# Side-chain replacements in a minibinder against CheD

The binder covered a surface of the bacterial chemoreceptor glutamine deamidase CheD formed mostly by loops, with hydrophobic side chains lying among polar and charged ones. All structures and binding effects described here were computed, not measured.

Target sequence: MEVSLKLLQTWVGKEKIKIEKVATGMAIIIWDPFARRCAATHFFSSDESRVEEKIRELLNALGVKDHDFEKLRVKLAGGADVAGLQIGKKFSAAVVNAIRKLKLPVGGYDIGGNVTRTVSFDPVTGRCVISYLIGGQREI

Starting 90-residue binder: SFKEEIDSVFKKRGVEEYFKSEGIIKEYYNFKKKLESLEGDPEEILKNPEKQEKLISLFKSDFGIKLLNYLGDKLEPEDEFFVDLLEIII

Structure prediction before any mutation:
Amino acid sequence: MEVSLKLLQTWVGKEKIKIEKVATGMAIIIWDPFARRCAATHFFSSDESRVEEKIRELLNALGVKDHDFEKLRVKLAGGADVAGLQIGKKFSAAVVNAIRKLKLPVGGYDIGGNVTRTVSFDPVTGRCVISYLIGGQREI
Amino acid sequence: SFKEEIDSVFKKRGVEEYFKSEGIIKEYYNFKKKLESLEGDPEEILKNPEKQEKLISLFKSDFGIKLLNYLGDKLEPEDEFFVDLLEIII
């Protein structure tokens, strides 16, 4: 069973997820490999404090305490620089900075460029696949 | 109408009050006027390539970026029309 996340939606569970139309915004997936589930969102903000708050919402939904953060793996995608705007870089920088501040391990990322992405993630295996609008895929 | 959809979301999410408190209320009214000038049926606007380009261009502005940051903080998934509109831009 697969769950498709809409922009600004948050999900926590064991189901495979798909996040379509990830362009300027950020797909954030926090994977707990021991519980074989994840918390995920498709979100945008250039405010590091607001991003940190969102990431903590995901962590709380997973029921993970600070001392367990090192067991998690974060997957990041998005932050494209559409049509000459530098806004995607601002969104991705805010996320990267918040993740770094929280000392969350990054298990994979695909950020920037001028591309639209579809993100697929399986919490059972940890397999994260990025599909591009023009075709092509890569695992992160 | 498109104008009514915009008015409803901006009122519900306190957009005017926020930009008034930020001291840039003139930029807000100017932007809102330009956004509302995309006359027509909301469904037609979201699917019209020419109007999509106008939406993207409008949100590229300095004020448009400030509005995006505020809305990313305040919109909810149930704000369906505006979420669909933002999916064109984001």

Each variant was made from and compared with the baseline, the best design up to that point.

## I65L/D73E

Binder Ile65 packed against target Ile87, and Asp73 formed a salt bridge with target Arg50. Predicted binding was essentially unchanged, and the baseline stayed. Leu65 only grazed target Leu85. Glu73 traded the salt bridge for a backbone hydrogen bond to Arg50 and lay near the like charge of target Asp47.

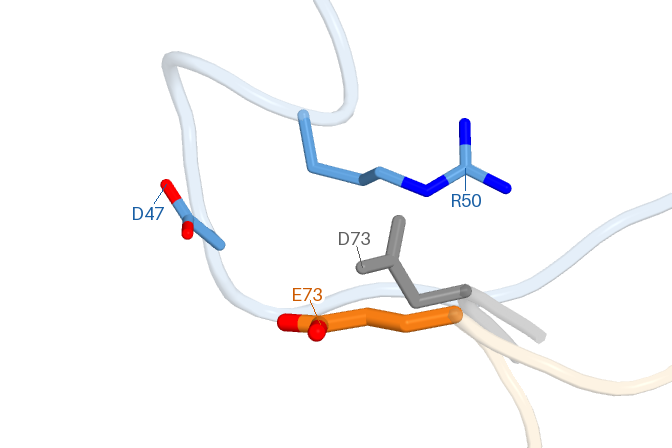
D73E beside target Asp47 and Arg50, with the old side chain gray, the new one orange and target residues blue. The close-ups each come from a single predicted structure, whose polar contacts are dashed; some don't hold up in repeat predictions, and the text doesn't count them.

## D73N/I90V

Binder Asp73 paired with target Arg50, while the terminal Ile90 packed against target Leu7, Thr24 and Phe44 and hydrogen-bonded to Thr24. Predicted binding was much stronger, and this variant became the baseline. Asn73 hydrogen-bonded to target Ser45, and Val90 made backbone hydrogen bonds with target Ala23, Thr24 and Gly25. Removing a charge near target Asp47 and seating the terminus more closely may both have helped.

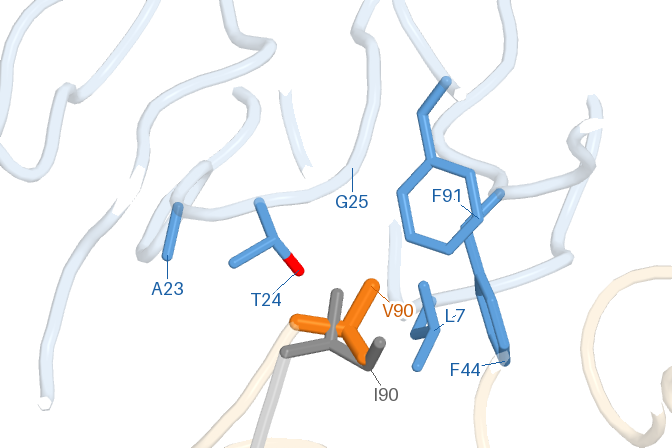
I90V with target Leu7, Ala23, Thr24, Gly25 and Phe44.

## G72R/L86T

Binder Gly72 lightly contacted target Phe44, Ser45 and Arg50, and Leu86 grazed Phe44. The calculation strongly disfavored the pair. No reliable binding arrangement emerged, so any explanation is tentative: arginine may not fit where glycine sat, or threonine may have destabilized its helix.

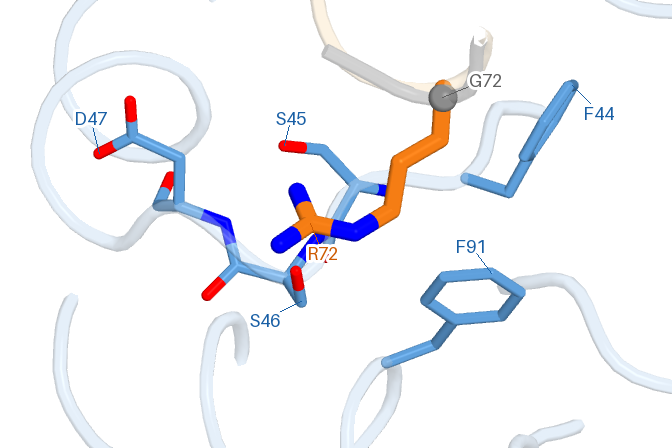
G72R, overlaid on the earlier pose, near target Phe44, Ser45, Ser46 and Asp47.

## V90I

Binder Val90 packed against target Leu7 and Phe44 and bonded to the target backbone at residues 23–25. Restoring isoleucine weakened predicted binding. Ile90 reached target Phe91 but lost the hydrogen bond to Ala23, suggesting that the smaller side chain allowed better backbone pairing.

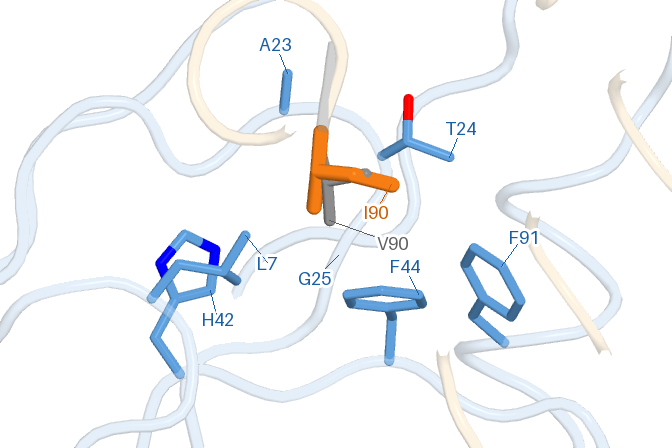
V90I with target Leu7, Ala23, Phe44 and Phe91.

## N69E

Binder Asn69 hydrogen-bonded to target Ser46. The replacement brought a predicted gain and was carried forward. Glu69 kept that bond, packed against target Ile87 and formed a salt bridge with target Lys90. Its added reach and negative charge probably served all three partners at once.

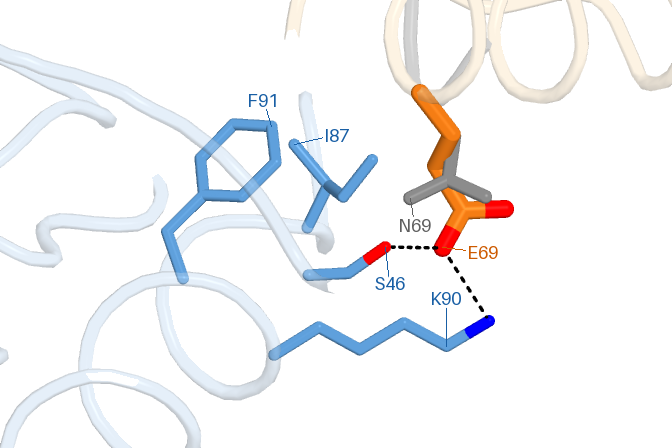
N69E with target Ser46, Ile87, Lys90 and Phe91.

## E69N/L71F

Binder Glu69 engaged target Ser46, Ile87 and Lys90, whereas Leu71 scarcely met target Phe44. Computed binding fell sharply. Asn69 retained only Ser46 as a partner, and Phe71 added no packing. Because the loss exceeded the earlier gain from Glu69, the phenylalanine probably carried its own cost.

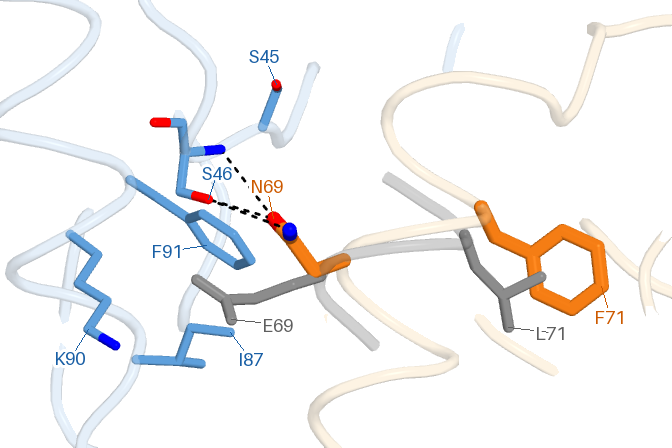
E69N/L71F near target Ser46, Ile87 and Lys90.

## L75T

The backbone of binder Leu75, in a loop, hydrogen-bonded to target Arg50. This variant underperformed by a wide margin in silico. Thr75 packed against target Leu8, but positions 72 and 75 both lost their backbone bonds to Arg50. Leucine may have held the loop in a shape suited to that arginine.

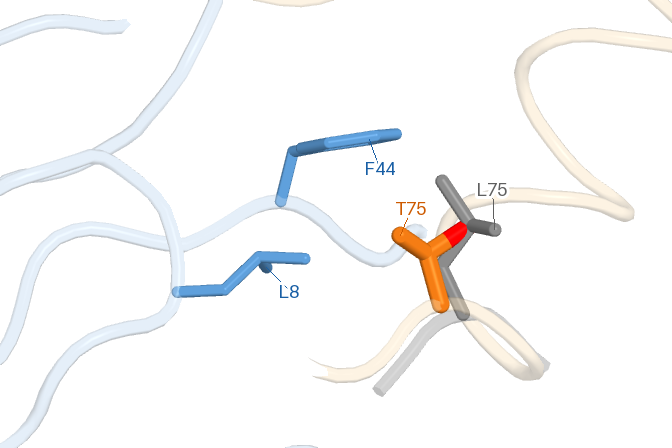
L75T with target Leu8 and Phe44.

## Q52K

Binder Gln52 had no persistent contact with the target. Predicted binding was weaker with lysine. Lys52 made no lasting contact either, and small shifts elsewhere did not clearly explain the loss.

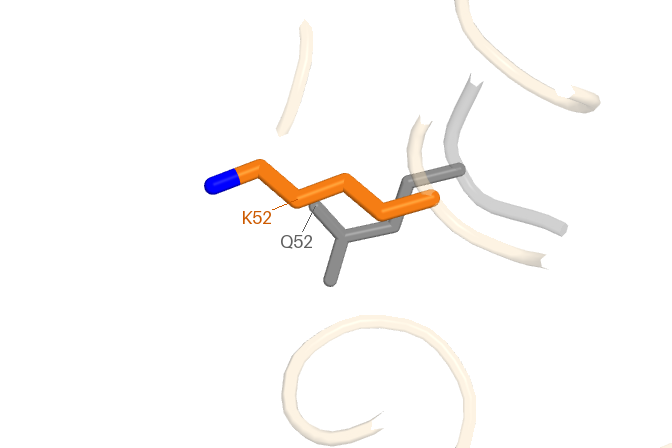
Q52K, with no target residue close enough to show.

## L68V

Binder Leu68 packed against target Phe44 and Phe91. Computed binding went down. Val68 touched both rings, but binder Ile89 lost a hydrogen bond to target Thr24. Valine, branched close to the backbone, may have fitted this helical position less well.

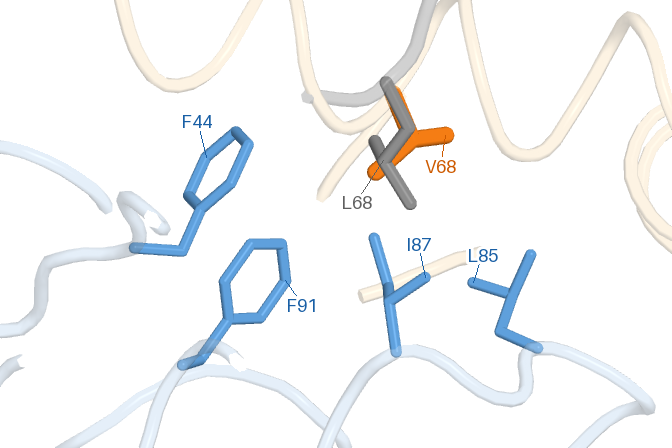
L68V with target Phe44, Leu85, Ile87 and Phe91.

## E69W/E87Q

Binder Glu69 bridged target Ser46 and Lys90, while Glu87 packed against target Leu7 and hydrogen-bonded to its backbone. A large predicted loss followed. Trp69 lay against target Ile87, Lys90 and Phe91 without the hydrogen bond or salt bridge, and Gln87 only brushed target Lys21. The added packing apparently could not offset the contacts lost at both positions.

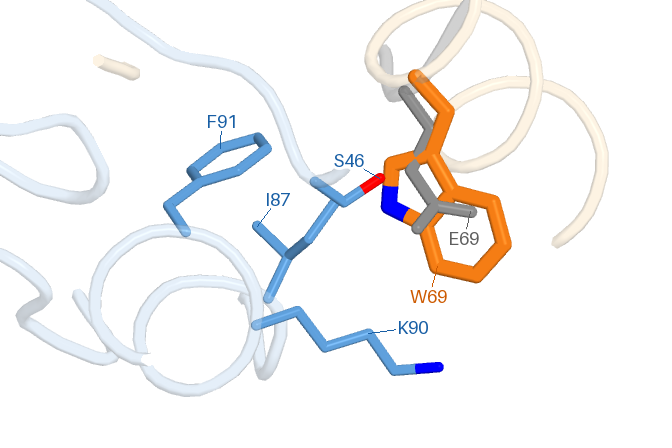
E69W with target Ser46, Ile87, Lys90 and Phe91.

## L68F/E69I

Binder Leu68 rested on target Phe44 and Phe91, and Glu69 contacted target Ser46, Ile87 and Lys90. The pair was heavily disfavored by the calculation. Phe68 additionally reached target Ile87, the only partner that Ile69 kept. Losing the polar bonds at 69 was a likely cause, although crowding by Phe68 was also possible.

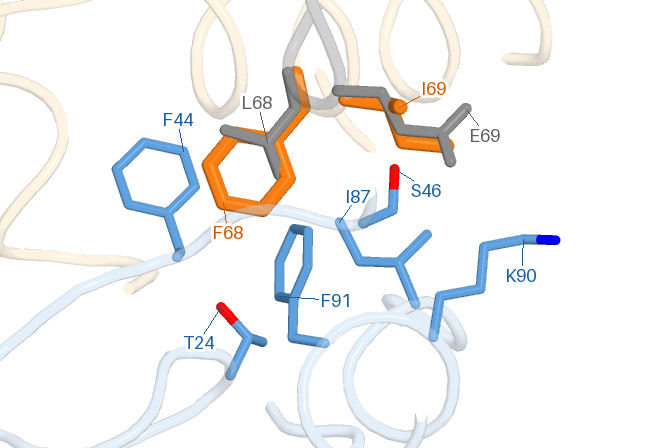
L68F/E69I with target Phe44, Ser46, Ile87, Lys90 and Phe91.

## L68I/E69D

Binder Leu68 packed on the two target phenylalanines, next to the salt bridge from Glu69 to target Lys90. Predicted binding was far weaker. Ile68 retained both aromatic contacts, but Asp69 bonded only to target Ser46. Aspartate had the same charge as glutamate yet seemed too short to reach Lys90.

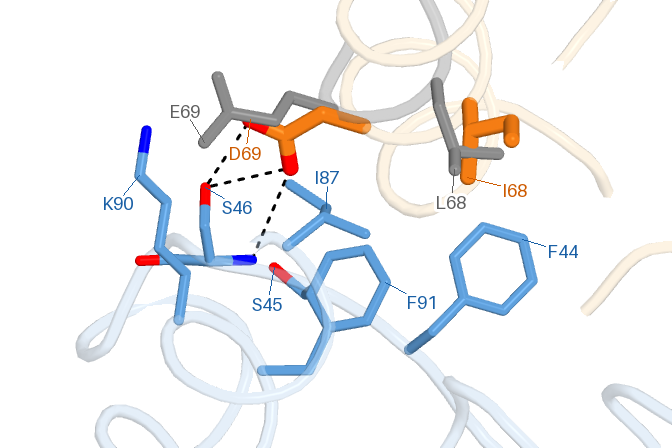
L68I/E69D with target Phe44, Ser46, Lys90 and Phe91.

## E50S

Binder Glu50 made no sustained target contact. The variant performed about as well as the baseline in silico and was not adopted. Ser50 also stayed clear of the target, consistent with a position outside the interface.

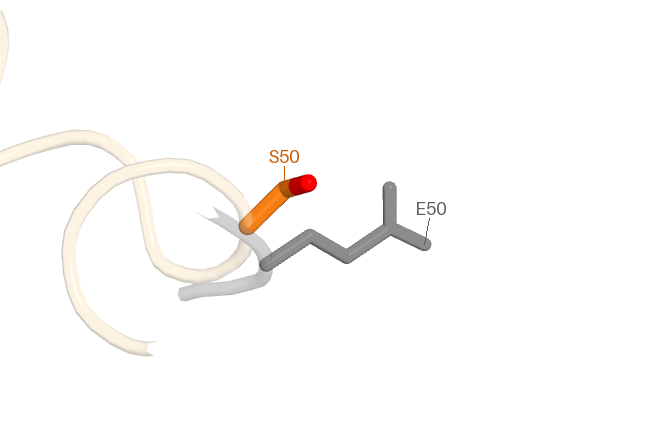
E50S, with no target residue near enough to draw.

## I65V/V90I

Binder Ile65 touched target Ile87, and Val90 paired with the target backbone at residues 23–25. The result was a predicted loss. Val65 packed against target Leu85 and Ile87, while Ile90 bonded to Ala23 and Thr24 but not Gly25. As with V90I alone, incomplete backbone pairing was a plausible cause.

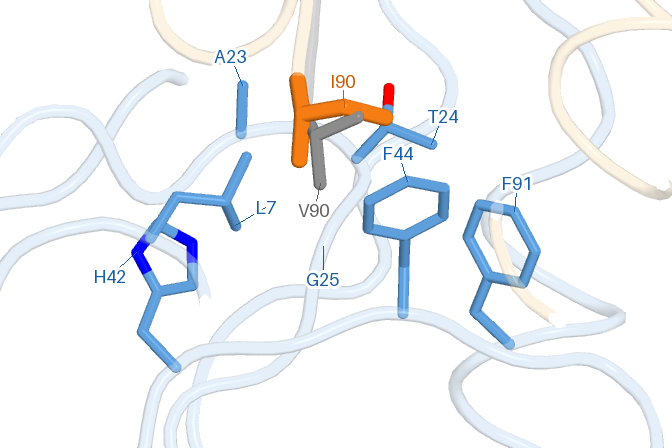
V90I with target Ala23, Thr24, Gly25 and Phe44.

## L71Y/E76T

Binder Leu71 skimmed target Phe44, and Glu76 lightly touched target Leu8 and Arg50. Computed binding dropped steeply. Tyr71 had no stable target contact, and Thr76 only grazed Leu8. These minor changes did not explain the drop, though an aromatic residue at 71 may have disturbed the binder's own packing.

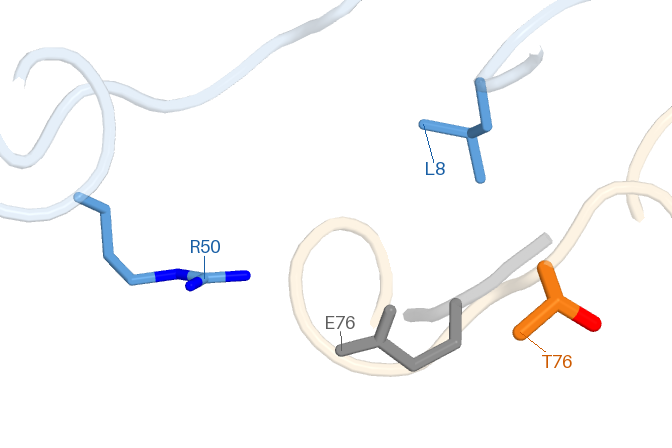
E76T with target Leu8 and Arg50.

## E69R/L75K

Binder Glu69 paired with target Lys90, and the Leu75 backbone bonded to target Arg50. The variant greatly underperformed in silico. Arg69 kept target Ser46 and Ile87 but lost the salt bridge, and the backbone bonds from positions 72, 73 and 75 to Arg50 disappeared. Both new positive charges were probably ill-suited to these basic target residues.

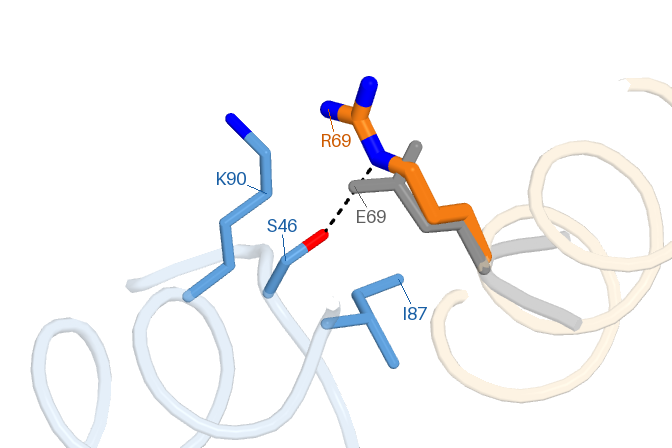
E69R with target Ser46, Ile87 and Lys90.

## F82L/D84T

Binder Phe82 had no lasting target contact, and Asp84 formed a salt bridge with target Lys6. Predicted binding was stronger, and both replacements entered the baseline. Neither new residue steadily touched the target. However, binder Glu87 moved from target Leu7 to a salt bridge with target Lys21, and Ile89 took over from Val90 in pairing with the target Thr24 backbone. The benefit may have come from repositioning this helix, but could not be assigned to either replacement.

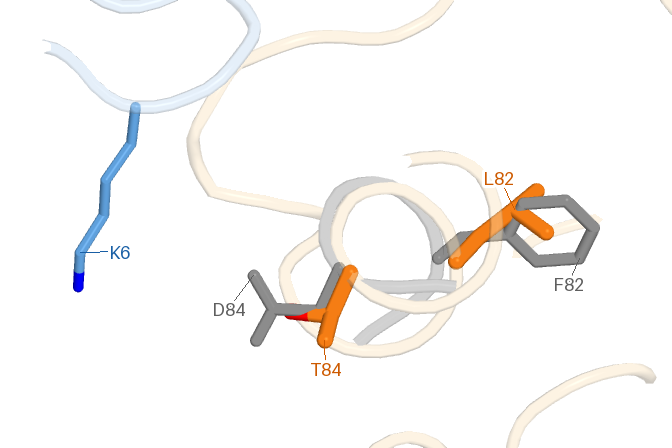
F82L/D84T with target Lys6.

## G72A/N73D

The backbones of binder Gly72 and Asn73 bonded to target Arg50, and Asn73 also hydrogen-bonded to target Ser45. The calculation disfavored this variant. Ala72 kept its bond and packed on target Phe44, but Asp73 lost both partners and sat near target Asp47. Charge repulsion was a likely contributor.

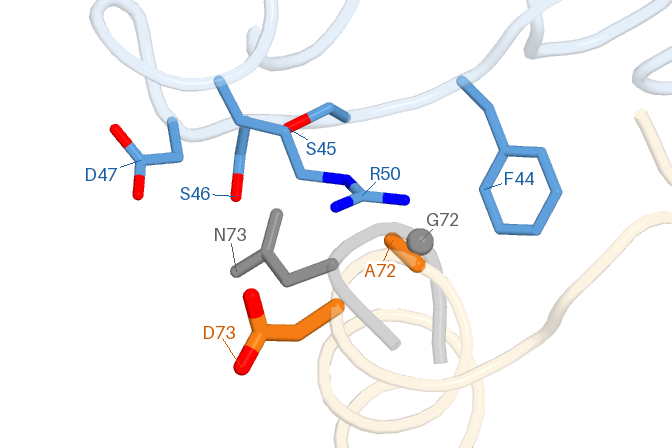
G72A/N73D with target Phe44, Ser45, Asp47 and Arg50.

## The resulting design

The best design carried N69E/D73N/F82L/D84T/I90V. Its predicted binding was much stronger than that of the starting design, and its interface was modelled with confidence.

Final sequence: SFKEEIDSVFKKRGVEEYFKSEGIIKEYYNFKKKLESLEGDPEEILKNPEKQEKLISLFKSDFGIKLLEYLGNKLEPEDEFLVTLLEIIV

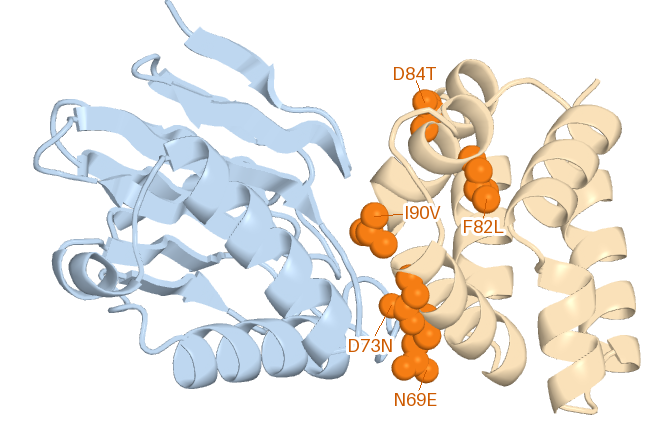
The final complex, with the target pale blue, the binder pale orange and side chains that differ from the start as orange spheres.

## What the predictions favor against CheD

The predictions favored aliphatic binder residues over the target's hydrophobic patch: Leu68 against Phe44 and Phe91, Ile65 against Ile87, and Ile89 against Leu85. At binder position 90, valine was preferred to isoleucine, apparently because it let the terminus pair with the target backbone at residues 23–25.

The polar contacts called for specific lengths and charges. Binder position 69 did best with glutamate, which reached target Ser46, Ile87 and Lys90; every shorter, hydrophobic or basic alternative lacked the salt bridge. Neutral Asn73 suited the site beside target Ser45 and Asp47, with Gly72 and Leu75 appearing to support backbone bonds to target Arg50. Binder Glu87 paired with target Lys21, whereas the salt bridge to target Lys6 was dispensable.

The calculations argued against valine at binder position 68, threonine at 75 and lysine at 52. On evidence from paired replacements only, they also discouraged aromatics at 71, arginine at 72, aspartate at 73 and positive charges facing target Arg50 or Lys90.